A binder for this site on bacterial methylenetetrahydrofolate reductase faces a mixed surface. Loops present aromatic rings, prolines and bare backbone, with acidic and basic side chains close by, so covering the nonpolar parts risks taking water away from polar groups that then need new partners.

The target sequence is: MVSGSRLERLLREGKFVVCGEMSPPQGADKASILKKCEYFRGFVDAVNLTDNQTAIVRMSSVMSSVFALEGGVEPIMQMTCRDRNRLAQQSDILGAYAAGVRNILCLTGDYQSFGNHPDAKAVFDLDSIQLINMVSGMNAGRFLSGEEMKSPPAMFIGGAANPFGEPFEMRIIRLGKKIRAGAHFIQTQPVFDLPRFQKWMSAVRDEGYDKQVYILAGVMPVRSVKALLYMKEEVPGVRIADEYIKRMESAQDPKEEGVAMCVEIMKQLMEIPGVSGIHIMPVMWESITPRLVEEAGLLPRPEPAPLEEPAKAEVPESAS

The starting design, a helical minibinder of 64 residues, is: MTEKEKINELLIAVGADDDITRTVLQKLAGIKVPLDGFTEEQKEIIKRAVKYLKENPKKRSLLQ

Folding the sequences together gives this model.
């Protein structure tokens, strides 16, 4: 047991987990976060707070995670390499942990040129694998400099994976490097090509990685055929099977069909060996989360066993 | 080798080395990065990868 977070405890008990995602406000509006917590409390096991997603300025993932805790949900604090150097990253991880944050997702982040401040200076002092390794070192009581710290954090460390990009071998190589760097869990890009995802999971199982790290498969509810076509043509690292486009094109109610498709994908992902959970990415549609979880048959959410005296945690430390 | 195979080998070489990956990301973001400490072969990999990924921005997610 690394962090003792609800997410970690459920995963170690062999429970199939459900994670949500919340976009922080483009403003100083704490009440927006607290209201969105209502969509997740009791319906998911943890909630991602995004870090200036698409390089658009929002309330920081650090403070949004602290407010999510106040709202009665367990946060997964996303942290990119785009906006912070290693000093700011370590400092913010310490502060977040002191405030009760227990889960972190280490990301590269989109380039600043895509956002609302295209002239901002990007940082990229570390890459996402180096960030994972830095947090792993902090858990072991060392700053990236090698100096020992007092009162170290104990974060449950996540990374991202993209099963759908080319070359295929790189998708497995990068996963292996994140595991060796210290990742405890992986969240994937949204699944709209189940055969390709199954091929990737087969290679993951062949390497034994599914026994070293918890894999949470991404899903995304879509509201329109236009949104789905945009993702197919313009969003990097997304693969969309033609059958979903045809279903949306023929739908009398695209919003209802998009929900039905997402639930069907969720149910199929639950049957794939080595998948430990689902990450729902509702992108400005957080309110649909309860319906997706209910219709996928994932309610009620399990309660983890209480934390006891220091147990011999079966912590999957990153192999090296 | 086909052009596709050459590009795949290039991207695998980048993704397999953390210092090369970070250097490529920094250069794509417009950051001045000295190449001291890289071999001539590694410098060539970096230069080719930066050129390719500038020309193919949708492929940049491969380094995440």
């Amino acid at each position: 047991m690394v962090s003792g977070s609800r997410l970690e405890r459920l995963l170690r008990e062999g429970k199939f987990v459900v994670c949500g995602e919340m976009s922080p406000p483009q403003g100083a509006d704490k009440a927006s976060i607290l209201k969105k917590c209502e969509y997740f409390r009791g319906f998911v096991d943890a909630v991602n707070l995004t870090d200036n997603q698409t390089a658009i300025v929002r309330m920081s993932s650090v403070m949004s995670s602290v407010f999510a805790l106040e709202g009665g949900v367990e946060p997964i604090m996303q942290m990119t390499c785009r906006d912070r150097n290693r000093l700011a990253q370590q400092s913010d991880i310490l502060g977040a942990y002191a405030a009760g944050v227990r889960n972190i997702l280490c990301l590269t982040g989109d380039y600043q040129s895509f956002g609302n401040h295209p002239d901002a200076k990007a940082v990229f002092d570390l890459d996402s694998i180096q960030l994972i390794n830095m947090v792993s070192g902090m858990n072991a009581g060392r700053f990236l400099s090698g100096e020992e710290m007092k009162s170290p954090p104990a974060m449950f460390i996540g990374g991202a994976a993209n099963p759908f990009g080319e070359p295929f071998e790189m998708r497995i190589i990068r996963l292996g490097k994140k595991i060796r760097a210290g990742a405890h869990f992986i969240q994937t890009q949204p699944v709209f090509d189940l055969p390709r995802f199954q091929k990737w999971m087969s290679a993951v199982r062949d390497e034994g990685y599914d026994k070293q790290v918890y894999i949470l498969a991404g899903v995304m509810p879509v509201r329109s055929v236009k949104a789905l076509l945009y993702m197919k043509e313009e969003v990097p690292g997304v693969r969309i099977a033609d059958e979903y486009i045809k279903r949306m094109e023929s739908a009398q109610d695209p919003k209802e069909e998009g929900v039905a498709m997402c639930v069907e994908i969720m149910k199929q992902l639950m049957e794939i060996p080595g998948v430990s959970g689902i990450h729902i990415m509702p992108v400005m549609w957080e309110s649909i989360t309860p319906r997706l979880v209910e219709e996928a048959g994932l309610l009620p959410r399990p309660e983890p066993a209480p934390l006891e005296e220091p147990a011999k945690a079966e912590v999957p430390e990153s192999a090296s | 080798m086909t052009e596709k195979e050459k590009i795949n080998e290039l991207l695998i070489a980048v993704g397999a080395d953390d210092d090369i990956t970070r250097t490529v990301l920094q250069k794509l973001a417009g950051i001045k990065v000295p190449l001291d400490g890289f071999t001539e072969e590694q410098k060539e990999i970096i230069k080719r990868a930066v050129k390719y990924l500038k020309e193919n921005p949708k492929k940049r997610s491969l380094l995440q």

Every structure and effect on binding here is a computed, presumably reasonable guess rather than a measurement. Each variant is built on the best design so far, the template. Substitutions are always in the binder, and residues numbered above 64 belong to the target.

The first variant is N8L/A29I. Asn8 in helix 1 rests on the target's Pro167, and Ala29 in helix 2 lies against Tyr111 and Phe124. The pair is computed to be strongly unfavorable, and no reliable binding mode emerges. Isoleucine may be too bulky beside the rings, though either substitution could be responsible.

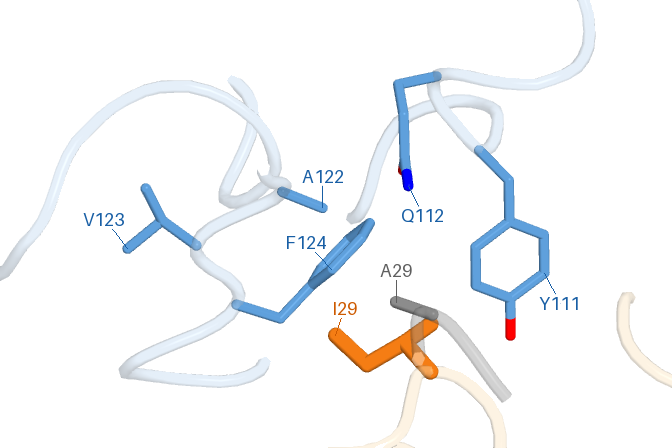
A29I is shown with the old side chain in gray, the new one in orange, and target residues including Tyr111 and Phe124 in blue. Here and below, any dashes link polar atoms that lie close in one sampled model; the text counts only contacts that most of the models share.

In L25Y/S61L/L63H, the original Leu25 touches the target's Thr108, Ser61 grazes Asn162, Pro236 and Gly237, and the Leu63 backbone hydrogen-bonds to Arg174. A much weaker binder is expected. Its placement is too uncertain to reveal why.

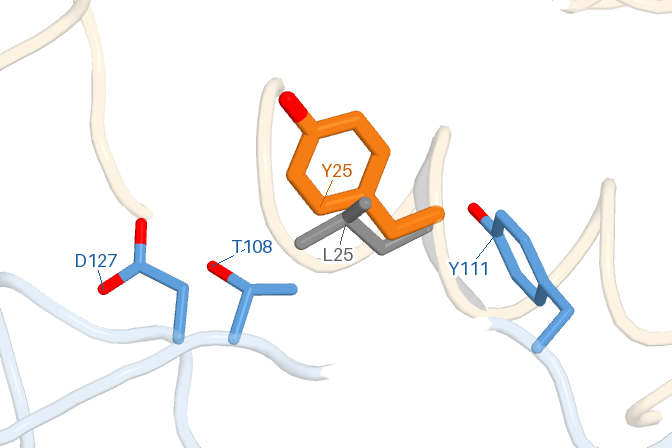
L25Y is overlaid on the template's pose, near the target's Thr108, Tyr111 and Asp127.

Q26R/S61Y changes that same serine along with Gln26, which hydrogen-bonds to the target backbone at Phe124. The result is computed to be favorable and becomes the template. Arg26 bonds to the backbone of both Val123 and Phe124 and lies against Phe124, while Tyr61 covers Gly165, Pro236 and Gly237. The binder's Lys58 also gains a salt bridge to Glu234. Glycine and proline plausibly offer a good seat for a flat ring, but the credit cannot be divided.

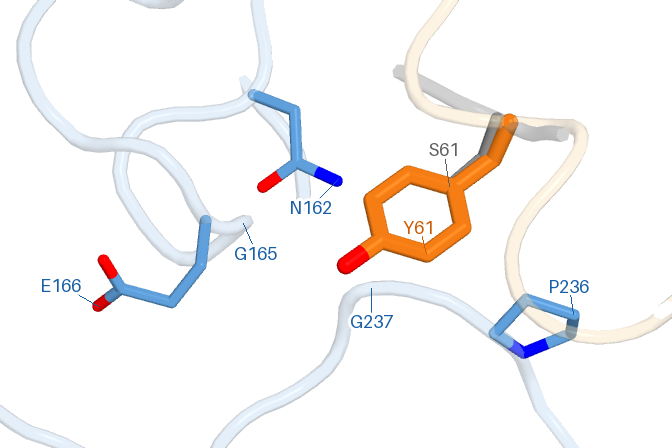
S61Y appears with the target's Gly165, Pro236 and Gly237.

Next comes L11G/K58R. Leu11 leans on the target's Pro167, and Lys58 engages Glu234 and the backbone of Glu233. This variant is expected to bind far more weakly and has no dependable pose. Glycine removes a nonpolar contact and may loosen helix 1, although the arginine could also contribute.

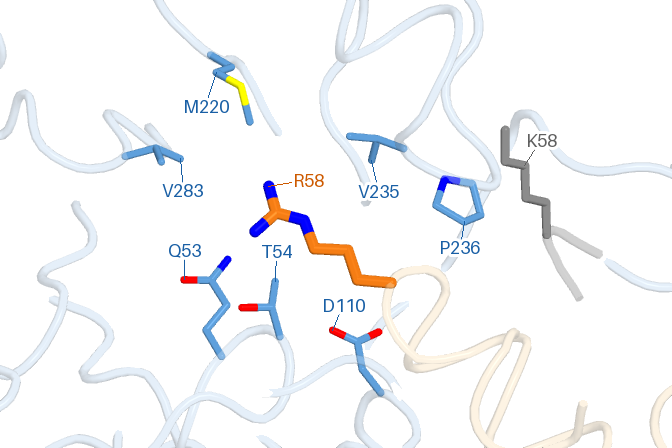
K58R is superimposed on the template's pose, with the target's Asp110, Val235 and Pro236 nearby.

I12Y/K58Y replaces the same lysine together with Ile12, which contacts the target's Pro167 and Glu169. The computed effect is unfavorable. Tyr12 meets Met170 and Ile173 instead, and Tyr58 settles on Pro236 without the lysine's hydrogen bond or salt bridge. The new packing apparently does not repay what is lost.

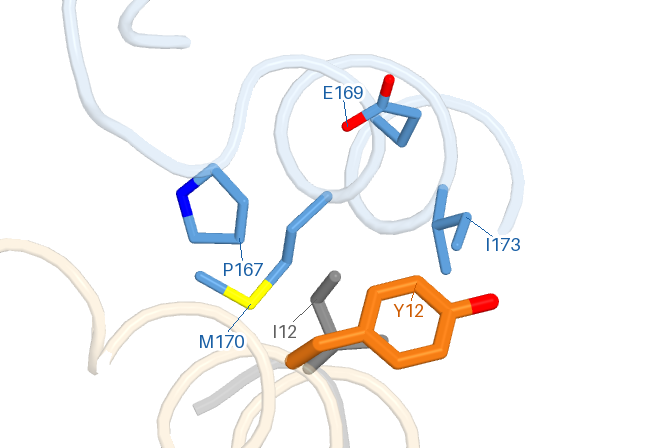
I12Y is drawn beside the target's Pro167, Glu169, Met170 and Ile173.

Y61R/L62M/Q64R alters the binder's C-terminal end, where Tyr61 covers the glycine and proline patch, Leu62 touches the target's Gly165 and Glu166, and Gln64 meets Thr108. It is expected to be a weaker binder. Both arginines form salt bridges with Asp110, and Met62 keeps the backbone bond to Arg171, but these positions give up their contacts with Gly165 and Gly237. Charge pairing may be a poor exchange for that close packing.

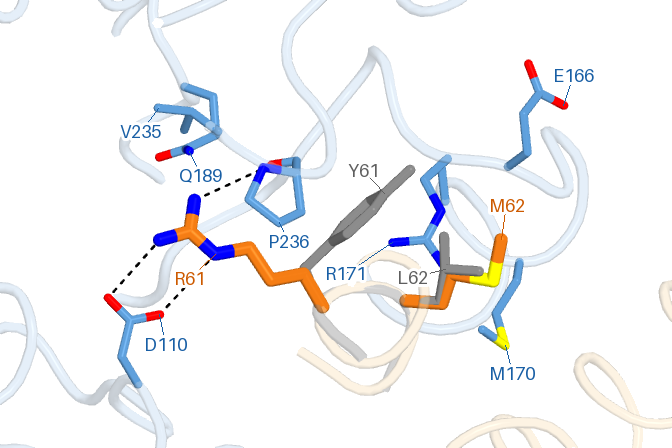
L62M and Y61R are shown among the target's Asp110, Glu166, Arg171 and Pro236.

L25K changes only the helix 2 leucine lying on the target's Thr108. The substitution is computed to be favorable and is carried forward. Lysine preserves the packing while adding a hydrogen bond to Thr108 and a salt bridge to Asp127, which seem to outweigh the nearby positive charge of Arg174. Elsewhere, the binder's Gly15 backbone now bonds to Arg174, and Tyr61 reaches Asn162.

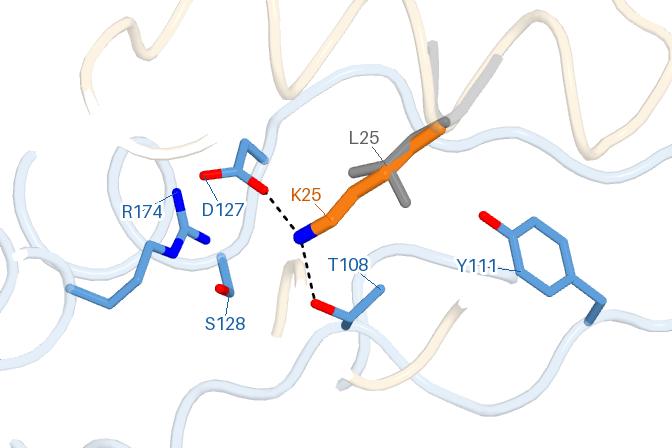
L25K is seen with the target's Thr108, Asp127 and Arg174.

T21V/R60W/Q64E follows. Thr21 only brushes the target's Asp127 and Arg174, Arg60 lies on Tyr111, and Gln64 still touches Thr108. Expected to be a stronger binder, this variant takes over as the template. Val21 fits against Asp127 and Arg174, and Trp60 spans Tyr111 and Phe114. Glu64 hydrogen-bonds to Thr108 and Ser128, touches Ala160, pairs with Lys178 and bonds through its backbone to Arg174. That well-partnered carboxylate is an attractive explanation, though it is not tested alone.

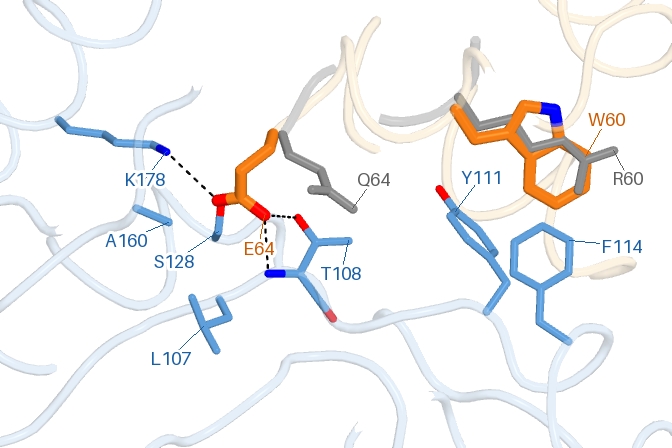
Q64E and R60W appear with the target's Thr108, Tyr111, Phe114, Ser128 and Lys178.

K25R exchanges the lysine that links the target's Thr108 and Asp127 for another cation. This is computed to be unfavorable. Arginine keeps the salt bridge and packs more widely, but the hydrogen bond to Thr108 disappears, as does the contact between the binder's Glu64 and Ala160. The shape of the charged group evidently matters, and a compact amine probably fits better.

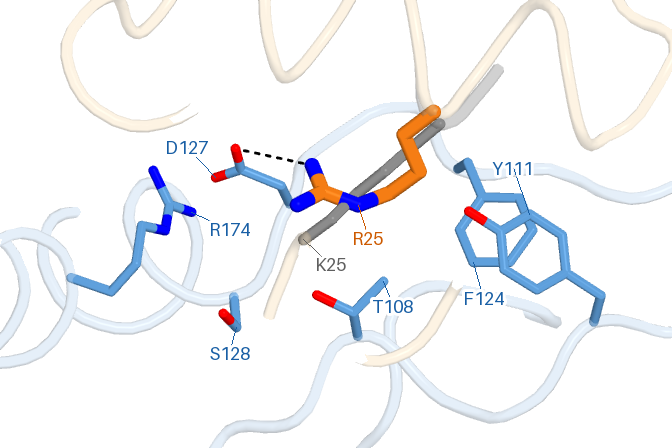
K25R is drawn near the target's Thr108, Tyr111, Asp127 and Arg174.

In R22Q/P57M/Y61Q, the outgoing Arg22 holds the target's Asp125 by both side chain and backbone, Pro57 touches Phe114, and Tyr61 occupies its patch. Binding is expected to be much weaker. Gln22 retains the backbone bond but not the salt bridge, Met57 contacts Tyr111 and Phe114 while the binder's Trp60 leaves Phe114, and Gln61 bonds to Asp110 but keeps only Pro236 of the patch. Several losses may be adding up.

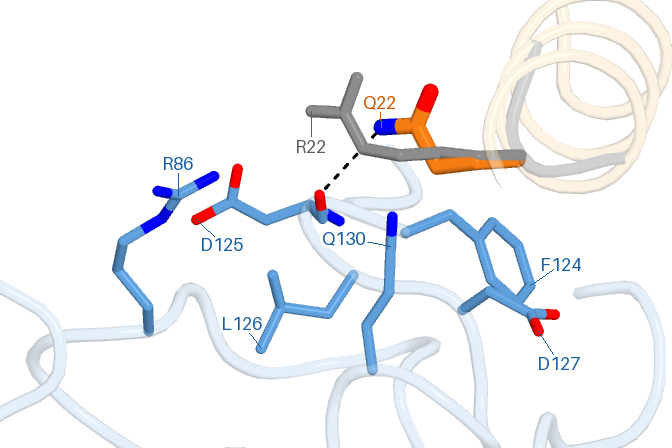
R22Q is shown by the target's Arg86, Asp125 and Asp127.

L28P/I31V/Y61K replaces Tyr61 along with Leu28 and Ile31, which rest on the target's Tyr111 and Val123 respectively. The combination is computed to be very unfavorable. The binder adopts a different pose, with no lasting contact from Pro28 or Val31, and with Lys61 meeting Asp110 and Pro236. Proline may distort helix 2, compounding the loss of the ring.

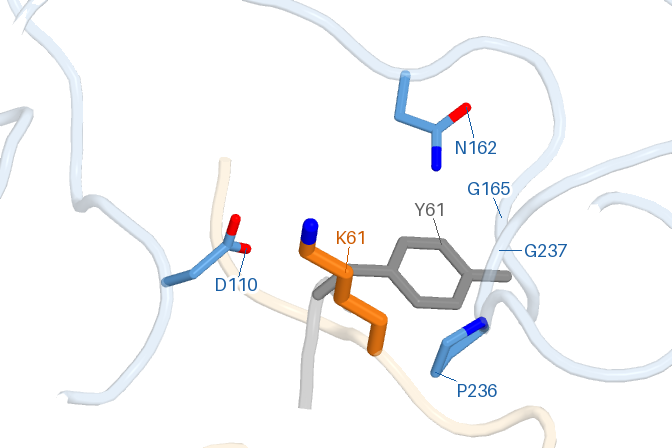
Y61K appears alongside the target's Asp110, Gly165 and Pro236.

A16E concerns a helix 1 alanine whose backbone bonds to the target's Lys177. Predicted binding is essentially unchanged, and the template stays. Glu16 keeps that bond and touches Ile173, while the target's Arg174 gains a salt bridge with the binder's Asp18 and loses its bond to Gly15. These changes may simply cancel.

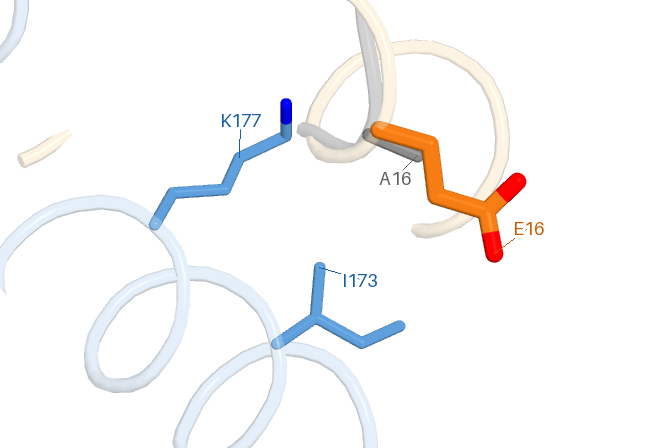
A16E is seen beside the target's Ile173 and Lys177.

N8D/G15A/D18T involves Asn8 on the target's Pro167, Gly15 with its backbone bond to Arg174, and Asp18, which pairs with Lys177 but sits near the like-charged Asp127. A stronger binder is expected, and all three substitutions are kept. Asp8 stays on Pro167, Ala15 nestles against Met170, Ile173 and Arg174, and Thr18 contacts Asp127, Ile129 and Gln130. The binder's Asp19 also gains a hydrogen bond to Gln130. Added packing, a steadier helix and relief of charge repulsion could each contribute.

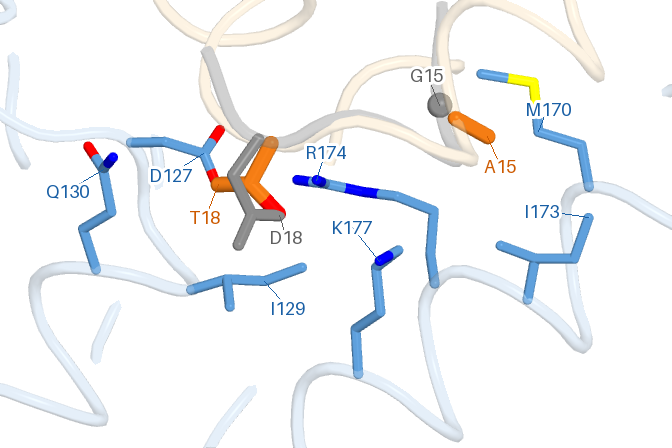
D18T and G15A are drawn with the target's Asp127, Ile129, Gln130, Met170, Ile173 and Arg174.

W60R restores the original residue where tryptophan spans the target's Tyr111 and Phe114. The change is computed to be about neutral, so the template retains Trp60. Arginine touches only Tyr111, suggesting that the Phe114 contact adds little and that the earlier gain owed more to Val21, Glu64 or both.

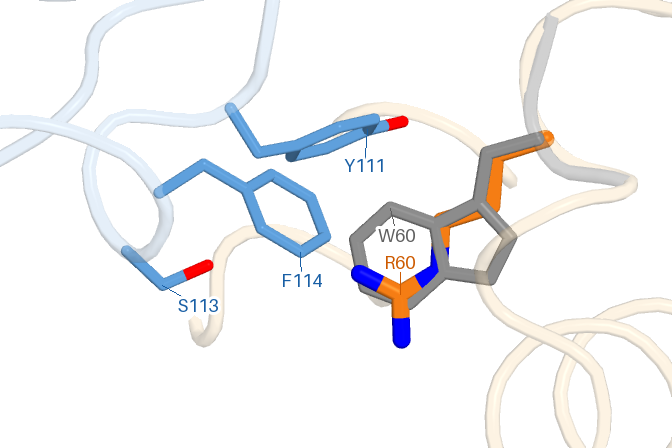
W60R is shown against the target's Tyr111, Ser113 and Phe114.

L11N/A16V/R26I changes Leu11 on the target's Pro167, Ala16 at Lys177, and Arg26 on the backbone of Val123 and Phe124. Its computed effect is strongly unfavorable, with no trustworthy pose to inspect. Isoleucine cannot make arginine's side-chain hydrogen bonds, and asparagine is a polar replacement for leucine, but the cause remains unresolved.

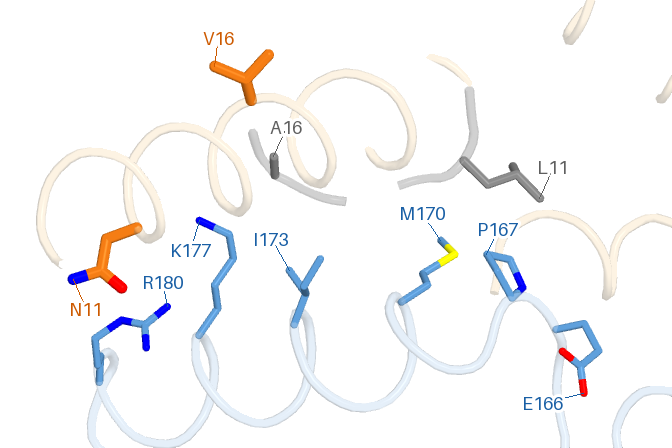
A16V and L11N are laid onto the template's pose, near the target's Pro167, Met170, Ile173 and Lys177.

The best design therefore carries N8D/G15A/D18T/T21V/L25K/Q26R/R60W/S61Y/Q64E and is expected to be a far stronger binder than the start, with a confidently predicted interface. Its sequence is: MTEKEKIDELLIAVAADTDIVRTVKRKLAGIKVPLDGFTEEQKEIIKRAVKYLKENPKKWYLLE

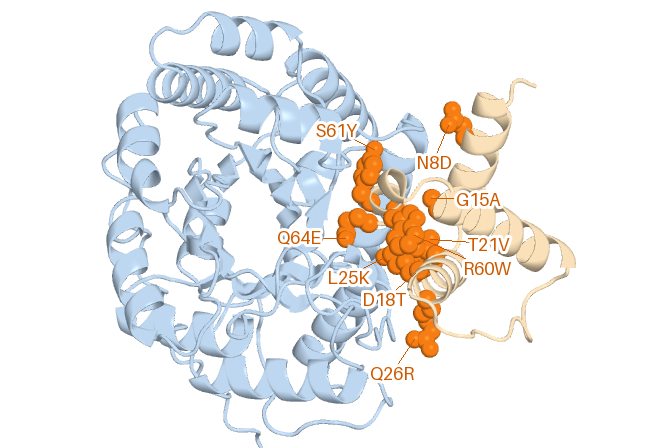
The final complex shows the target in pale blue and the binder in pale orange, with side chains that differ from the start as orange spheres.

The predictions favor polar groups closely matched to the target around Thr108 and Asp127. The clearest case is binder position 25, where lysine beats both leucine and arginine in single substitutions. Combined substitutions support a glutamate at 64 for Thr108, Ser128 and Lys178, and arginines at 22 and 26 for the loop from Val123 to Asp125. Around these, they favor a tyrosine at 61 over the glycine and proline patch, aliphatic residues at 11 and 12 on Pro167, and small uncharged side chains at 15, 18 and 21. Position 60 accepts tryptophan or arginine, and position 16 alanine or glutamate.

With the caution that these changes never come alone, the predictions argue against trading the ring at 61 for a polar contact with the target's Asp110, replacing the binder's Lys58, enlarging its Ala29, or introducing glycine or proline into the contacting helices.